Q: A proline sits in a loop at the heart of this site, among hydrophobic side chains with charged ones around them. The target is a MarR family winged helix-turn-helix transcriptional regulator from Sarcina.

Its sequence is: MRDLCIIGKIEEIGLISHRYMEKRIKEENLPILKNHIPLFYILPENGDKMLFNALAKSWGISKSSLSEMIVKYENIGLIKKCVCEADRRSVYISLLPDAVKIKRILQQIQKEFLDKIMIDFTECEKRTFESALDKALESGNQI

The starting minibinder, 65 residues long, is: GEELVDVDQGTFDEAFSVMSEIAYLVAQSLRFRIRLAREAGEDSSELVRAFSQIYNEAVRALAAR

Predicted structure:
């Protein structure tokens, strides 16, 4: 039995989440690295395109890091990179059909994890928990 | 052949332990797509050949270590 402060609990749940996702990605033979999962969450499931710069900003990573990731997933046919002819500075990124399938599997795995850690929660407790997290995140983003 | 596609993840990870990250992703993408093709009743023979090539490269690289 382990007593953790609130910060320790946040960190530990995050670590458990990352280990669970990595395990399930391997079990499903998904062709993605666990630290690239946000790429697939942020890009629209319907295959709509997103500006490269908006994607980098939304995720909070450097453009060079994002570019390296996109090259990998373009190479294996999961992501499409499109340069606008009218404005070559406008680079668009979208999920290809196989990546849409992978995103759906990732969403299922995420639901599995949440169901497991909330097994003793009522529906009301789930909503309250999510609301409290939203408030904390909003305040945290102002620091 | 086809039996190489179905090796367990531990065996697969060991085979690719000395390969690049992109080689790992290529091989895993082929396995994923072979699974999709099998589920759809579609021909996967080209994908299986491609997987066998990169898997055998990985095994040879591991053995050379």
């Amino acid at each position: 039995m382990r007593d953790l402060c609130i910060i320790g609990k946040i960190e530990e749940i995050g670590l458990i989440s990352h280990r669970y996702m990595e395990k399930r990605i391997k079990e499903e033979n998904l062709p993605i690295l666990k630290n690239h999962i946000p790429l697939f969450y942020i890009l629209p499931e319907n295959g709509d395109k997103m500006l490269f710069n908006a994607l980098a900003k939304s995720w909070g990573i450097s453009k060079s890091s994002l570019s390296e990731m996109i090259v990998k997933y373009e190479n294996i046919g999961l992501i499409k990179k499109c340069v606008c002819e009218a404005d070559r500075r406008s680079v668009y990124i979208s999920l290809l059909p196989d990546a849409v399938k992978i995103k759906r599997i990732l969403q299922q795995i995420q639901k599995e994890f949440l169901d497991k850690i909330m097994i003793d929660f009522t529906e009301c407790e789930k909503r309250t928990f999510e609301s409290a997290l939203d408030k904390a995140l909003e305040s945290g983003n102002q620091i | 052949g086809e039996e190489l596609v179905d090796v367990d993840q531990g065996t697969f990870d060991e085979a690719f332990s000395v390969m690049s990250e992109i080689a790992y992703l290529v091989a895993q993408s082929l396995r994923f797509r072979i699974r999709l093709a099998r589920e759809a009743g579609e021909d996967s023979s080209e994908l299986v050949r491609a997987f066998s090539q990169i898997y055998n490269e990985a095994v040879r690289a591991l053995a050379a270590r």

How do the two meet?

A: Binder helix 3 lies across that proline, the target's Pro31, and reaches the target helices bearing Lys72 and Ile102. Binder helix 2 touches the target's Lys26 and Asn29. The structures are computed, and every effect on binding is judged from a predicted interface rather than measured. Each variant is built from and compared with the incumbent, the best design so far.

Q: What does L25A do?

A: The modelled interaction gets far weaker. Leu25, on binder helix 3, nestles among the target's Ile32, Leu33, Lys72, Tyr73 and Ile76. With alanine, the binder cannot be placed reliably, probably because a methyl group leaves too much of that space empty.

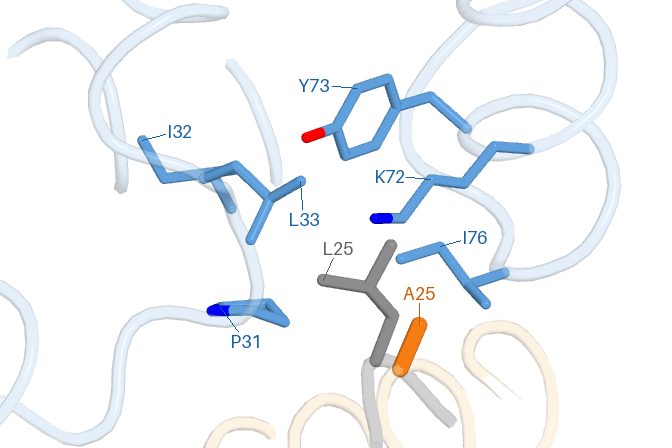
L25A is shown near target Ile32, Leu33, Lys72 and Tyr73, with the old side chain gray, the new one orange and target residues blue. In every panel, a dashed line is a polar contact in that particular model; the text follows the consensus of the predictions, so the two can differ.

Q: And F32Y, further along that helix?

A: The predicted effect is negative. The binder's Phe32 rests against target Leu30, Pro31, Ile102 and Ile105. Tyrosine loses Ile105, and the neighbouring binder Arg33 lets go of target Gly77 and Asp98. The added hydroxyl may fit poorly in this hydrophobic patch.

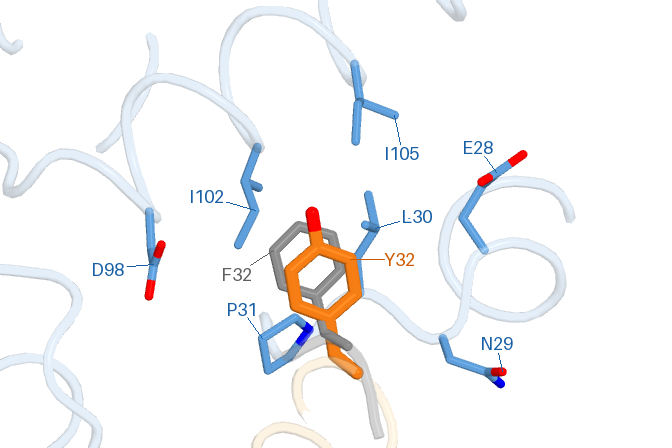
F32Y appears with target Leu30, Pro31, Ile102 and Ile105.

Q: What about Q9E, on helix 2?

A: The prediction is essentially unchanged, so the incumbent stays. Like glutamine, the similarly shaped glutamate leans on target Lys26 and hydrogen-bonds to target Asn29. Its charge brings no evident benefit.

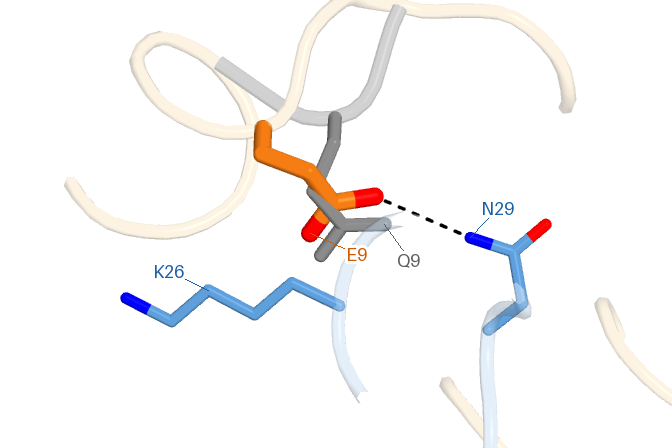
Q9E is drawn beside target Lys26 and Asn29.

Q: How does S29D fare, back on helix 3?

A: It weakens the modelled interaction. Both side chains touch target Pro31 and Ile76, but with aspartate, binder Arg33 loses its hydrogen bond to the target's Gly77 backbone. A charge is probably costly between these nonpolar residues.

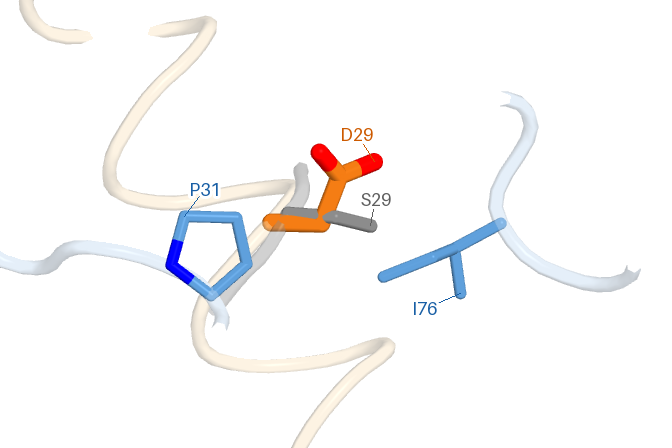
S29D is shown with target Pro31 and Ile76.

Q: What happens with F32L?

A: The predicted effect is strongly negative. Of the phenylalanine's target partners, leucine keeps only Ile102, and packing elsewhere along the helix loosens, including that of binder Ser29 against target Ile76. Being hydrophobic seems insufficient here without the ring's reach and flat face.

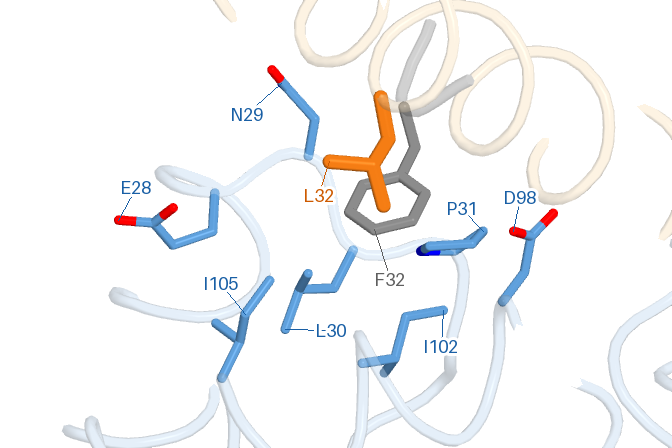
F32L appears amid target Leu30, Pro31, Ile102 and Ile105.

Q: And the replacement I22D?

A: The modelled interaction gets stronger, and this variant becomes the incumbent. Ile22, on binder helix 3, lies against target Lys72 and Asn75, whereas aspartate forms a salt bridge with Lys72. Binder Glu21 stops packing against that lysine but keeps its own salt bridge. An acid plausibly suits this polar, positively charged spot better than a hydrocarbon does.

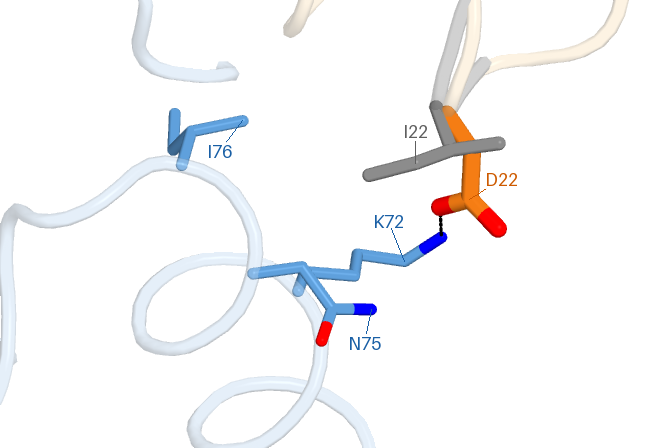
I22D is drawn with target Lys72, Asn75 and Ile76.

Q: With Asp22 carried forward, what does D13S do?

A: It makes little predicted difference and is not kept. Asp13, on binder helix 2, pairs with target Lys26, while serine finds no lasting partner. Binder Gln9 also loses its hydrogen bond to target Asn29. Neither link seems to contribute much.

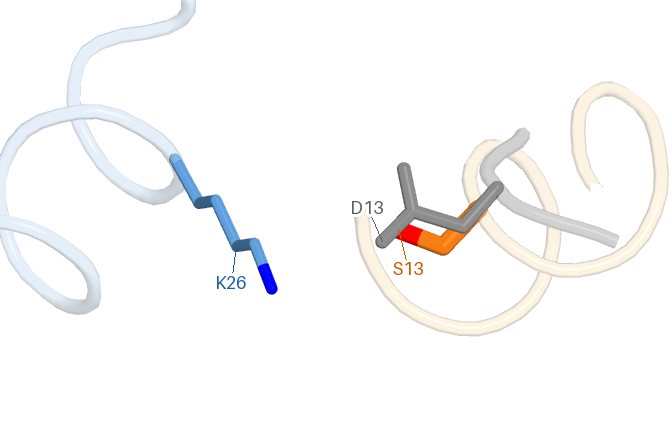
D13S is shown beside target Lys26.

Q: How about E21D?

A: The predicted effect is about neutral, and the incumbent stands. The shorter acid on helix 3 still touches target Leu33 but gives up the salt bridge to target Lys72. Perhaps binder Asp22 is partner enough for that lysine.

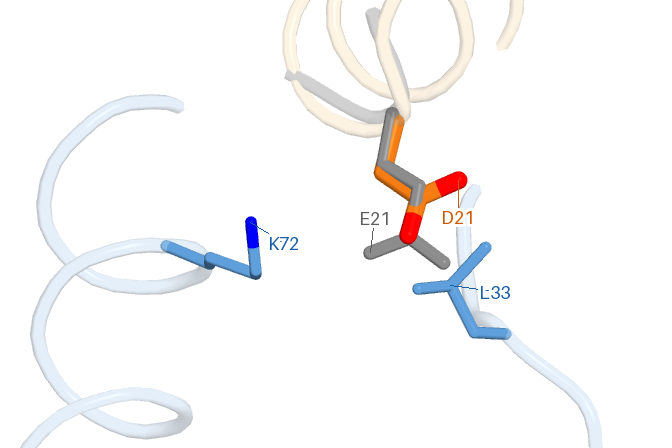
E21D appears with target Leu33 and Lys72.

Q: What comes of L25Q?

A: A much weaker modelled interaction. In the incumbent, the leucine contacts target Pro31, Ile32, Leu33, Lys72 and Tyr73. Glutamine hydrogen-bonds to Lys72, Tyr73 and the Pro31 backbone, but packs only against Lys72. Those bonds apparently cannot repay the lost hydrophobic contact, which fits the alanine result.

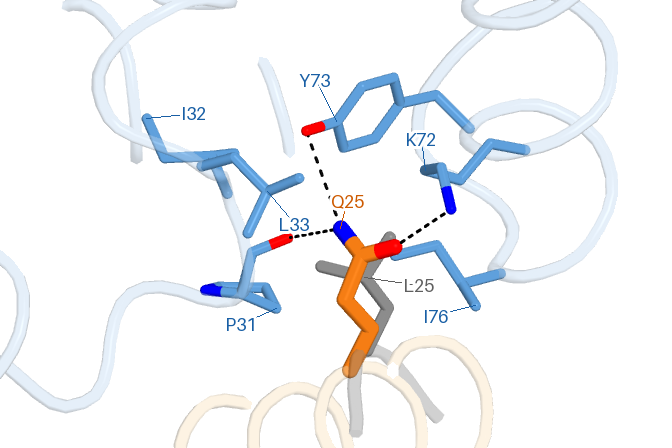
L25Q is drawn among target Pro31, Ile32, Leu33, Lys72 and Tyr73.

Q: And R33W?

A: Its predicted effect is large and negative. From helix 3, binder Arg33 hydrogen-bonds to the backbone of target Ile76 and Gly77 and forms a salt bridge with target Asp98. Tryptophan leans on Ile76 and hydrogen-bonds to Asp98, but offers neither the charge nor the backbone bonds, which likely explains the drop.

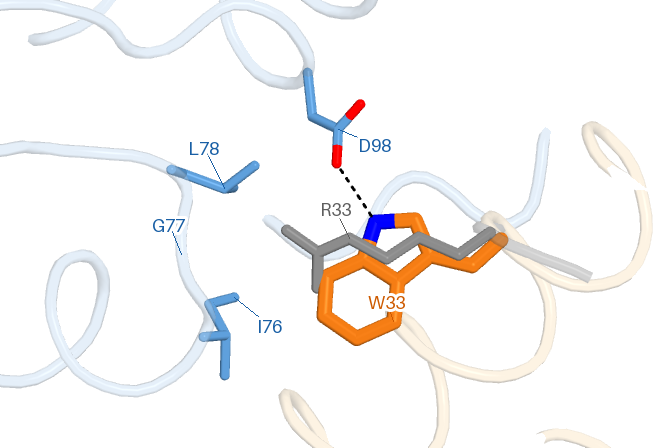
R33W is shown with target Ile76, Gly77, Leu78 and Asp98.

Q: What does Q28R do?

A: The modelled interaction weakens. Gln28, on binder helix 3, sits against target Asn29 and Pro31. Arginine keeps both, reaches target Lys26 and hydrogen-bonds to the backbone of target Ile25 and Leu30, while binder Gln9 loses its bond to Asn29. With so much gained, the contacts do not readily explain the result.

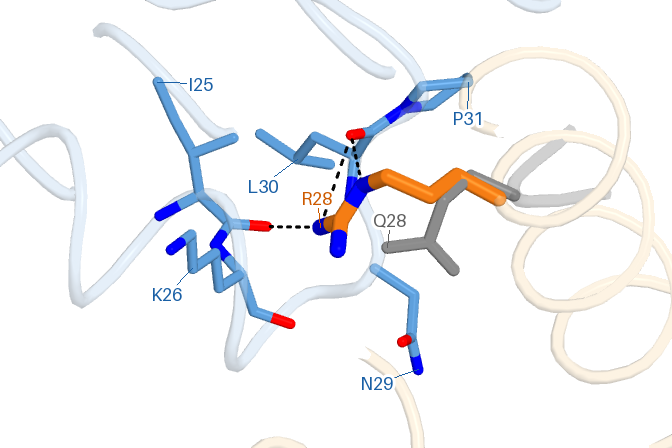
Q28R appears alongside target Ile25, Lys26, Asn29, Leu30 and Pro31.

Q: How does R33N turn out?

A: The predicted effect is sharply negative. Asparagine only grazes target Asp98, and the arginine's salt bridge and backbone bonds are gone. Together with tryptophan, this suggests that the position needs length, positive charge and several hydrogen-bond donors at once.

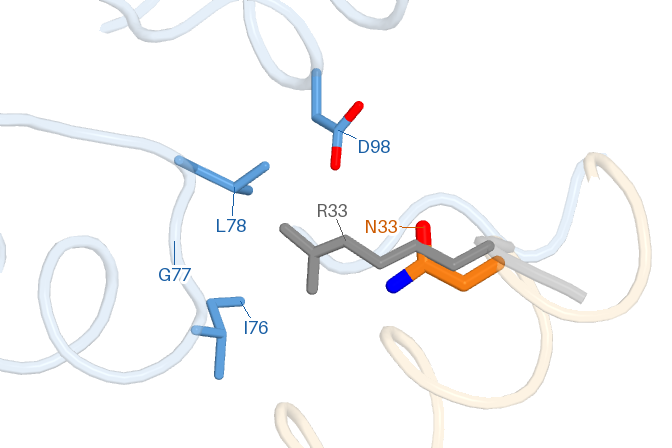
R33N is drawn near target Ile76, Gly77 and Asp98.

Q: And S29N?

A: This variant has a weaker modelled interaction. The binder's asparagine keeps serine's contacts with target Pro31 and Ile76 and adds a hydrogen bond to the Ile76 backbone, but binder Arg33 again loses target Gly77. Since aspartate does the same, size may matter more than charge here.

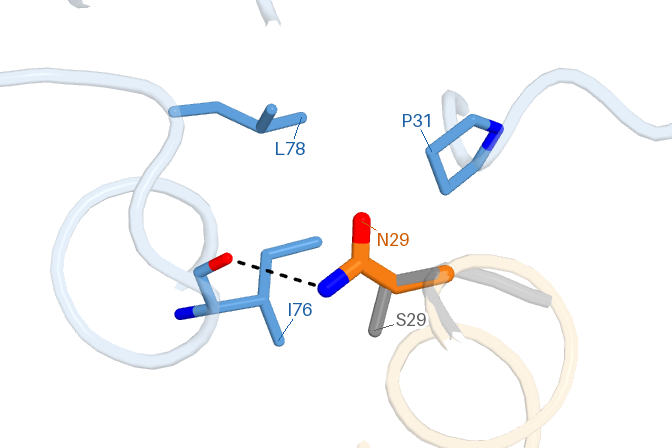
S29N is shown with target Pro31, Ile76 and Leu78.

Q: What about D22T?

A: The effect is predicted to be negative. Threonine merely brushes target Lys72 and Asn75, and the salt bridge disappears, although binder Val26 settles against target Ile76. As with isoleucine, the missing charge is the likely shortcoming.

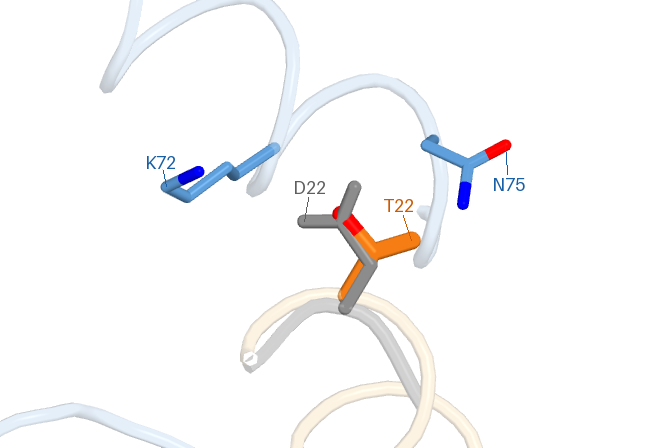
D22T appears beside target Lys72 and Asn75.

Q: What happens with V26P?

A: The modelled interaction becomes far weaker. The binder's valine only skims target Ile76 and proline packs against it, so contacts do not account for this. Proline lacks the backbone NH that a helix relies on, and it may distort helix 3 in the middle of the interface.

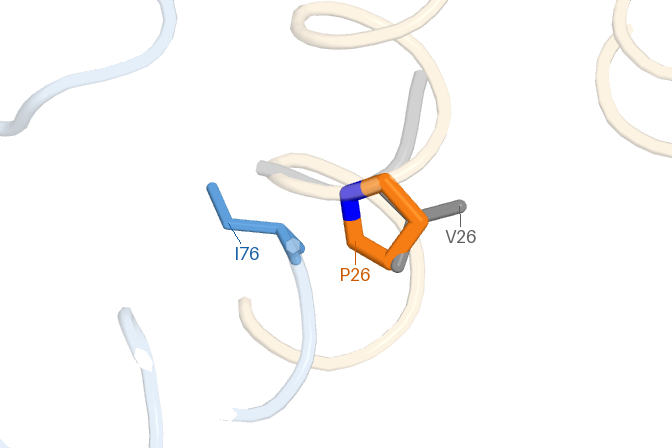
V26P is drawn next to target Ile76.

Q: And Q9V?

A: The predicted effect is positive, making this variant the incumbent. Valine keeps glutamine's packing against target Lys26 and drops the hydrogen bond to target Asn29, which binder Arg31 now bonds to instead. A compact nonpolar group may suit the lysine's hydrocarbon stem better than glutamine or glutamate does, or it may free Asn29 for the arginine.

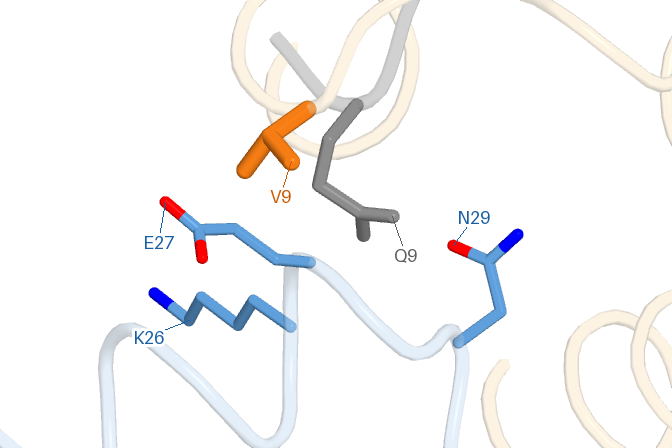
Q9V is shown with target Lys26, Glu27 and Asn29.

Q: Which design comes out best overall?

A: The one carrying I22D and Q9V. Its interface is confidently predicted, and its modelled interaction is far stronger than that of the starting design.

Its sequence is: GEELVDVDVGTFDEAFSVMSEDAYLVAQSLRFRIRLAREAGEDSSELVRAFSQIYNEAVRALAAR

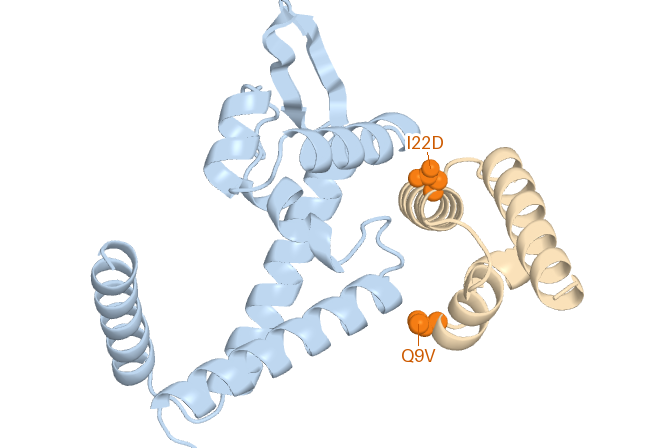
The whole final complex has the target in pale blue and the binder in pale orange, with the I22D and Q9V side chains as orange spheres.

Q: So what does this target want from a binder?

A: The predictions favor a helix anchored by the binder's Leu25, Phe32 and Arg33. Leucine supplies hydrophobic bulk between the target's Pro31 loop and Tyr73, an unsubstituted aromatic ring spans target Leu30 to Ile105, and arginine ties target Asp98 to the backbone of Ile76 and Gly77.

Around that core, they favor an aspartate at binder position 22 facing target Lys72, a valine at 9 against target Lys26, a small serine at 29, and glutamine over arginine at 28. The salt bridges from binder positions 13 and 21 each appear dispensable when removed singly.

They argue against shrinking the hydrophobic anchors or making them polar, replacing Arg33, enlarging position 29, or putting proline inside the helix. Extra hydrogen bonds alone are a poor guide, since several variants gain them while the modelled interaction weakens.